Engineer: The binder covers a long helical face of the target, a transposase TnpC homeodomain domain-containing protein from a Candidatus Zambryskibacteria bacterium.

Target sequence: MKEIEETRALVKKMNVDAVSQLLTDLQDDHQGIKNEQVDLKRILTNLTQDIVELRAEINMLKAMGFRGNMGTGSTVHEKGQ

Starting binder: SDEEIDEKLEKLIEKAEEIIKETDEQIKENDEEPPGPPKSEEEAEKMLKQYIKVPDFNSKIRKVLIALIKAL

The two are predicted to dock like this:
């Protein structure tokens, strides 16, 4: 946290143009990191959903030991993917 | 055991869903960031804090992703 306070002191000593140039470069790097966060969230969401569905299918297969038309039928075997 | 593995997987799923919700909040904060250079010292300080916060959160997301992959 001392580095942040030292940066504030530097900003106060520098004119707006010099500080703006430094932060513009950092903003470009930060935009890439923000874009990465969106991608990571999408990947995590998709993987989590796939795992939830797989777990549910495994549990349905275990339950198929019960006979009857009210069971989890053939749709368990046809994921379409 | 299968029961133990299933319980671990359930907890990982719950943590992942929590992180997904927190990530949506962080993404909303990122969209509120004004474009272009800061116009004040206060705005510059806020930008620097965000610059640190987002990479730290991305690290959390990666850790959960790795845990989910290993559970497969």
């Amino acid at each position: 946290m001392k580095e942040i306070e030292e940066t504030r002191a530097l900003v106060k000593k520098m004119n707006v143009d010099a500080v703006s140039q430094l932060l513009t470069d950092l903003q470009d790097d930060h935009q890439g990191i923000k874009n990465e966060q969106v991608d990571l969230k999408r990947i995590l969401t998709n993987l989590t959903q796939d795992i939830v569905e797989l777990r549910a299918e495994i549990n349905m297969l275990k339950a198929m030991g019960f006979r009857g038309n009210m069971g989890t039928g053939s749709t368990v075997h046809e994921k379409g993917q | 055991s299968d029961e133990e593995i299933d319980e671990k997987l359930e907890k990982l799923i719950e943590k992942a869903e929590e992180i997904i919700k927190e990530t949506d909040e962080q993404i909303k904060e990122n969209d509120e960031e004004p474009p272009g250079p800061p116009k004040s010292e206060e705005e510059a300080e806020k930008m620097l804090k965000q610059y640190i916060k987002v990479p730290d959160f991305n690290s959390k997301i990666r850790k959960v992703l790795i845990a989910l992959i290993k559970a497969l």

Analyst: That face mixes hydrophobic and polar side chains, and the 72-residue minibinder lays two helices and their connecting loop along it. All structures and outcomes here are computed, not measured. Each mutant alters the binder and is compared with the parent sequence, the best so far.

Engineer: Will glutamate 45 to proline and leucine 68 to isoleucine, both in helix 2, strengthen binding?

Analyst: No, predicted binding weakens, and no reliable pose emerges. Glu45 has no steady partner, while Leu68 rests on target Leu47 and Ile51. Proline can disrupt a helix and isoleucine branches near the backbone, so either could be responsible.

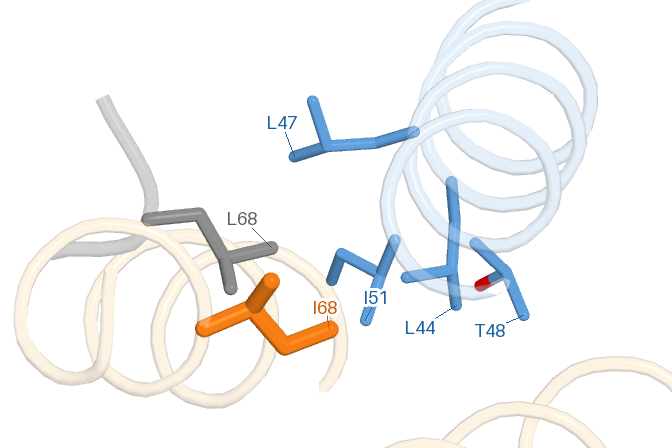
Leucine 68 to isoleucine beside target Leu47 and Ile51, with the old side chain gray, the new orange and target residues blue. These views use one predicted model apiece and draw its polar contacts as dashes; only those that persist from model to model count as bonds in the text.

Engineer: True or false: glutamate 33 to lysine in the loop, with isoleucine 61 to threonine in helix 2, costs binding.

Analyst: True, the predicted loss is large. Glu33 forms a salt bridge with target Lys34, which lysine could repel. Ile61 covers target Leu40 and Leu44, which polar threonine may suit poorly. Without a dependable pose, both remain inferences.

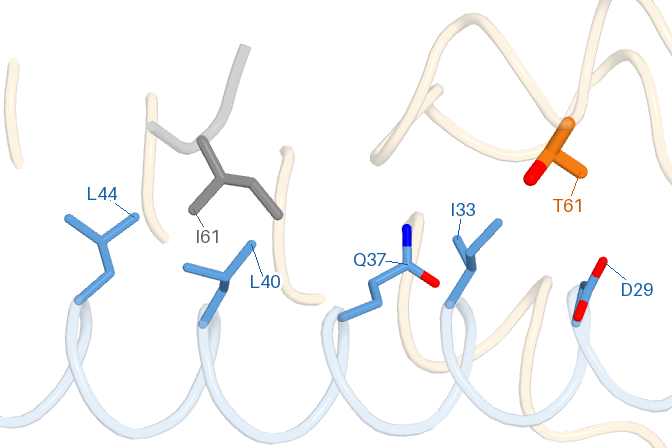
Isoleucine 61 to threonine, overlaid on the earlier pose near target Leu40 and Leu44.

Engineer: How do proline 55 to serine and leucine 68 to methionine, in helix 2, change affinity?

Analyst: They raise predicted affinity greatly, making this the parent sequence. Flexible Met68 keeps target Leu47 and Ile51 and adds Thr48. Ser55 only grazes target Ile33, where proline packed, but may relieve helical strain. Neither can claim sole credit.

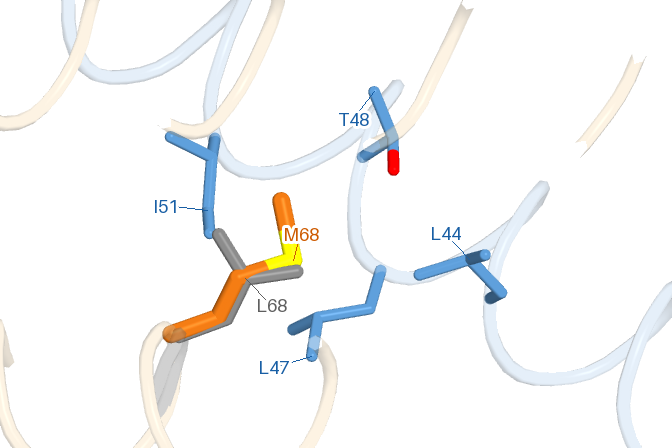
Leucine 68 to methionine among target Leu47, Thr48 and Ile51.

Engineer: Will alanine 16 to isoleucine in helix 1, with glycine 36 to leucine in the loop, tighten binding?

Analyst: No, predicted binding is far weaker, with no trustworthy pose. Ala16 sits against target Leu44 and Thr48, perhaps leaving little room. Gly36 only brushes target Gln27, but the loop may need its flexibility.

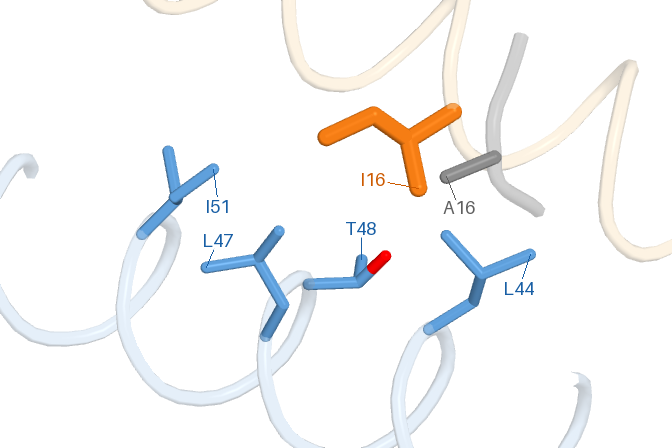
Alanine 16 to isoleucine near target Leu44 and Thr48.

Engineer: True or false: glutamine 26 to leucine in helix 1, with proline 37 to histidine in the loop, sacrifices binding.

Analyst: True, predicted binding falls sharply. Leu26 still meets target Gln37, but His37 merely skims target Leu23 and Gln27, whereas proline nestled against Thr24 and Gln27. Binder Asn30 and Glu33 also lose hydrogen bonds to the target, suggesting the loop region shifts.

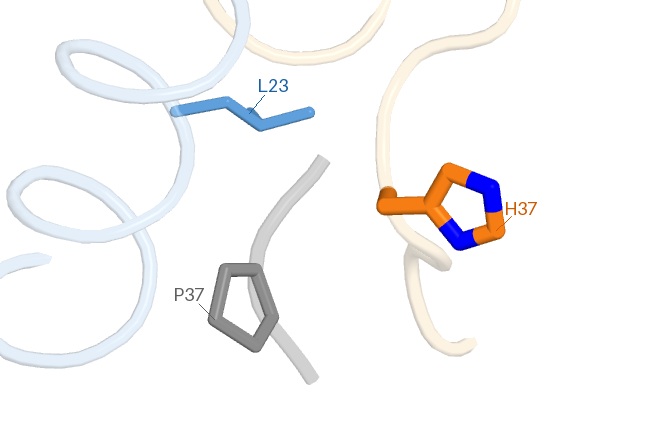
Proline 37 to histidine near target Leu23, with the old binder overlaid on the new pose.

Engineer: What do glutamate 10 to tryptophan and isoleucine 27 to methionine, in helix 1, do to affinity?

Analyst: They lower it steeply in the prediction, leaving the pose uncertain. Glu10 pairs with target Arg55, and Ile27 fits against target Gln37, Val38 and Lys41. Tryptophan's bulk or methionine's different shape could spoil the fit.

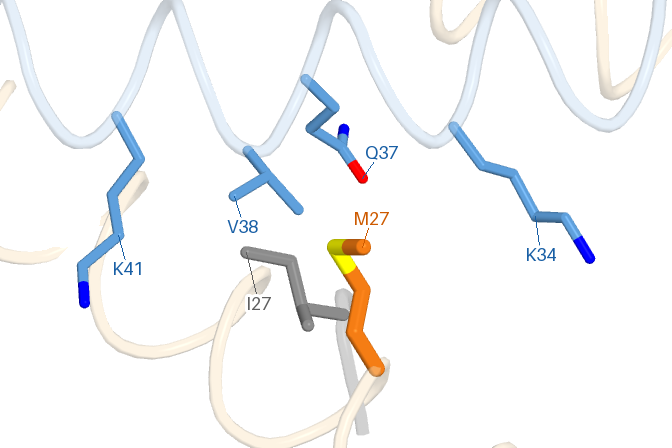
Isoleucine 27 to methionine, overlaid on the earlier pose by target Gln37, Val38 and Lys41.

Engineer: Will glutamate 17 to asparagine and aspartate 24 to asparagine, in helix 1, improve binding?

Analyst: No, predicted binding is similar, so the parent sequence stays. Position 17 hardly reaches target Thr48 either way. Asn24 trades a salt bridge with target Lys41 for a hydrogen bond, which apparently suffices.

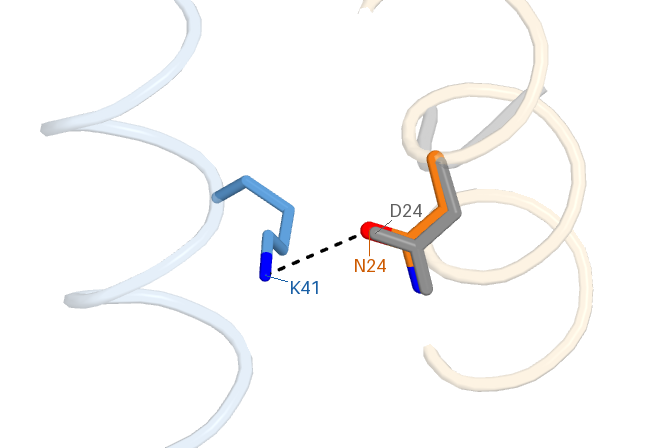
Aspartate 24 to asparagine beside target Lys41.

Engineer: True or false: threonine 23 to aspartate in helix 1, with methionine 47 to isoleucine in helix 2, weakens binding.

Analyst: True, predicted binding drops. Where threonine simply packed, Asp23 hydrogen-bonds to target Gln37 and forms a salt bridge with Lys41, but binder Asp24 loses its own bridge there. Shorter Ile47 keeps target Leu26 and His30 but loses Gln27. The new polar bonds may not repay those losses.

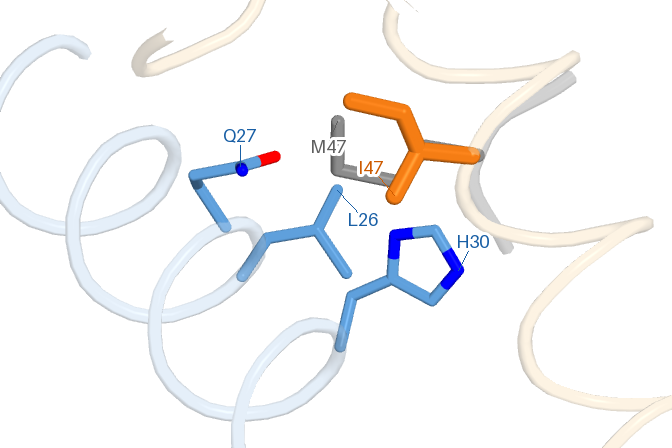
Methionine 47 to isoleucine by target Leu26, Gln27 and His30.

Engineer: How do proline 35 to serine in the loop and serine 55 to aspartate in helix 2 affect affinity?

Analyst: They probably leave it unchanged in the prediction, and neither is kept. Position 35 has no lasting partner either way. Asp55 leans more fully on target Ile33, without evident benefit.

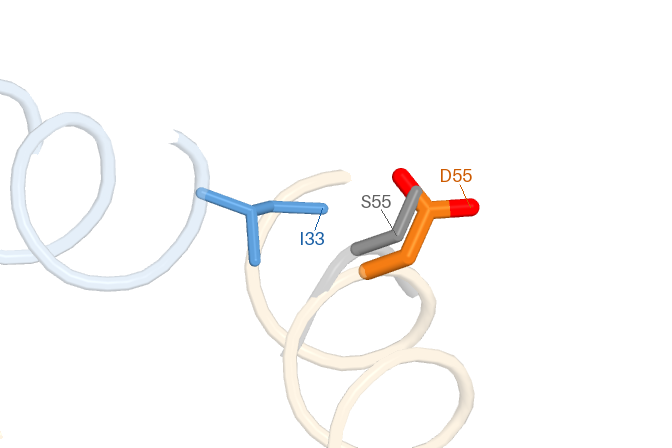
Serine 55 to aspartate beside target Ile33.

Engineer: Will tyrosine 51 to serine and isoleucine 61 to leucine, in helix 2, give a firmer hold?

Analyst: Yes, predicted binding is stronger, and this becomes the parent sequence. Tyrosine lay across target Asp29, His30 and Ile33; little serine hydrogen-bonds to His30. Leu61 keeps target Leu40 but releases Leu44, which binder Met68 picks up while leaving Thr48 and Ile51. Less bulk or leucine's helix preference might help the helix settle.

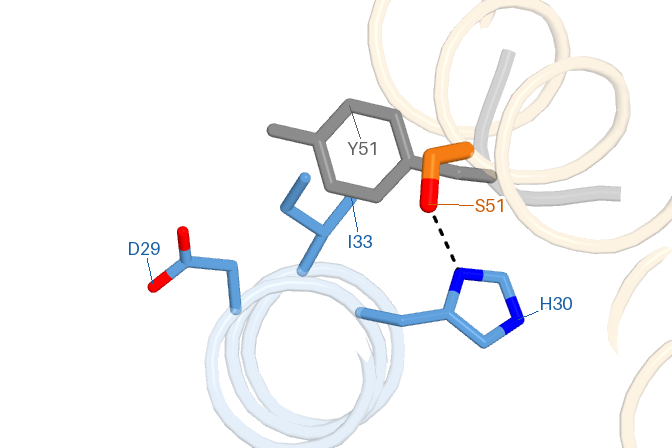
Tyrosine 51 to serine near target Asp29, His30 and Ile33.

Engineer: True or false: aspartate 2 to threonine and isoleucine 20 to glutamine, in helix 1, cost binding.

Analyst: False; predicted binding holds level, and the parent sequence stands. Thr2 loosens the contact with target Lys62. Gln20 gives up target Thr45 but keeps Leu44 and hydrogen-bonds to Thr48, possibly an even trade.

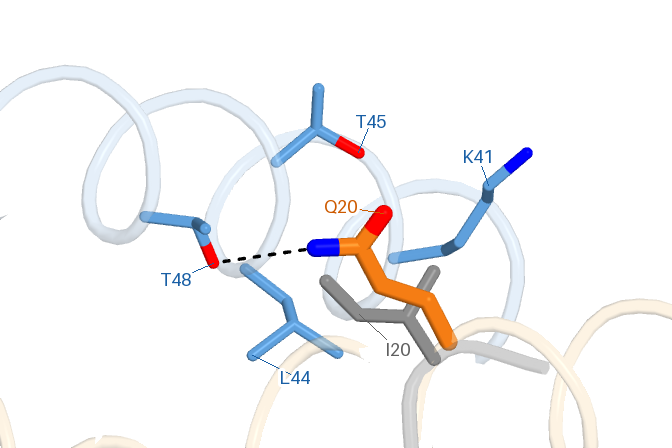
Isoleucine 20 to glutamine among target Leu44, Thr45 and Thr48.

Engineer: How does affinity respond to glutamate 10 to glutamine in helix 1, with phenylalanine 57 to leucine in helix 2?

Analyst: Predicted affinity hardly moves, so neither carries forward. Gln10 still lies against target Arg55, with a hydrogen bond replacing the salt bridge. Both residues at 57 just graze target Gln37.

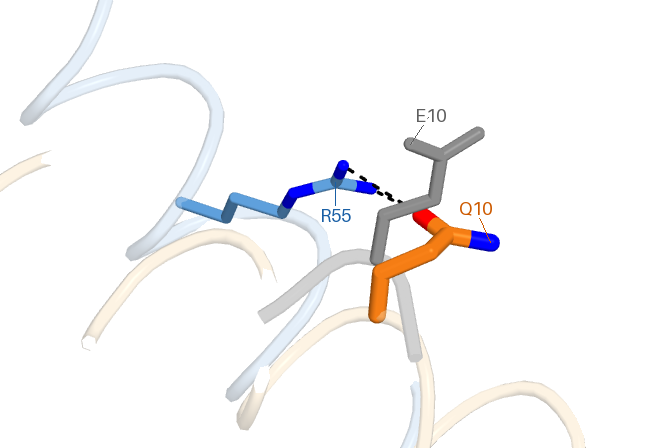
Glutamate 10 to glutamine beside target Arg55.

Engineer: Will aspartate 2 to serine in helix 1, with valine 54 to threonine in helix 2, strengthen binding?

Analyst: No, predicted strength is about equal, and neither is retained. Ser2 still touches target Lys62. Threonine, shaped much like valine, preserves the packing on target Ile33 and Gln37.

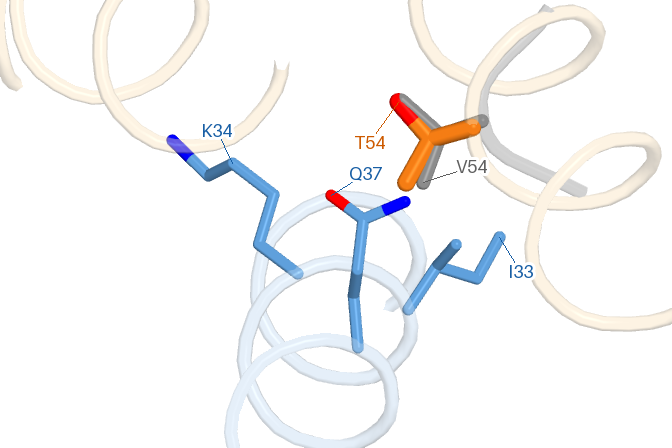
Valine 54 to threonine by target Ile33 and Gln37.

Engineer: True or false: aspartate 24 to glutamate in helix 1, with valine 54 to histidine in helix 2, loses binding.

Analyst: True, predicted binding declines. Glu24 maintains the salt bridge to target Lys41, while His54 only skims target Ile33, Gln37 and their neighbours. The ring's poorer fit seems the likelier cause, though it is not isolated.

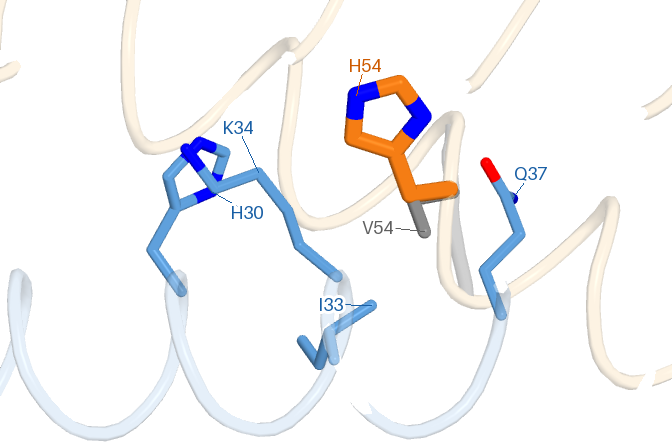
Valine 54 to histidine near target His30, Ile33, Lys34 and Gln37.

Engineer: How do aspartate 2 to glutamate and glutamate 10 to lysine, in helix 1, change affinity?

Analyst: Predicted affinity stays similar, leaving the parent sequence in place. Glu2 still meets target Lys62. Lys10 loses the salt bridge yet rests against target Arg55, so that charge pairing looks dispensable.

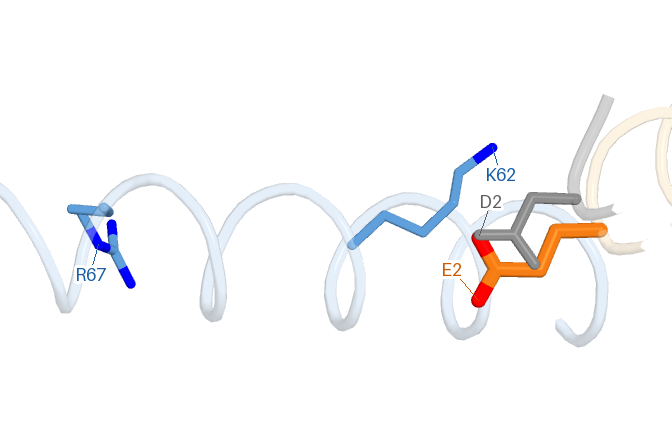
Aspartate 2 to glutamate near target Lys62 and Arg67.

Engineer: Will aspartate 2 to serine in helix 1, with serine 51 to alanine in helix 2, tighten binding?

Analyst: No, predicted binding is comparable, and neither is adopted. Ser2 now scarcely reaches target Lys62. Ala51 touches target His30 without serine's hydrogen bond, suggesting that small size matters more than the hydroxyl.

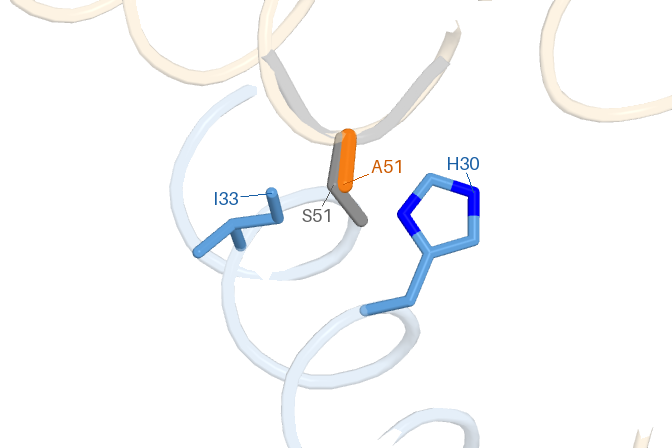
Serine 51 to alanine beside target His30 and Ile33.

Engineer: Which design comes out best?

Analyst: The one combining proline 55 to serine, leucine 68 to methionine, tyrosine 51 to serine and isoleucine 61 to leucine. Its interface is confidently modelled, and its predicted binding far exceeds the starting design's.

Final binder: SDEEIDEKLEKLIEKAEEIIKETDEQIKENDEEPPGPPKSEEEAEKMLKQSIKVSDFNSKLRKVLIAMIKAL

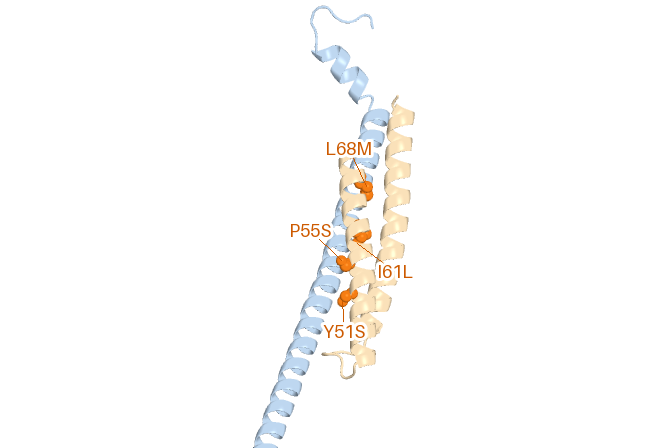
The final complex, with the target pale blue, the binder pale orange and side chains that differ from the start as orange spheres.

Engineer: What does this target want from a binder?

Analyst: The predictions favor hydrophobic side chains at binder positions 61, 65, 68 and 72, covering the target stripe from Leu40 to Ile51, with Ile13 and a small Ala16 alongside. They favor compact residues at 51 and 54 near target His30 and Ile33, and serine or aspartate at 55.

Around target Gln37, the best design keeps binder Ile27 for packing and Asn30 and Asn58 for hydrogen bonds. Binder Glu33 pairs with target Lys34, while Pro37 and Met47 cover target Gln27. Positions 2, 10 and 24 tolerate losing their negative charge.

Because the substitutions come in pairs, the cautions are tentative: avoid proline within helix 2, bulk at 16, 36 or 54, tryptophan at 10, lysine at 33, threonine at 61 and replacing Pro37.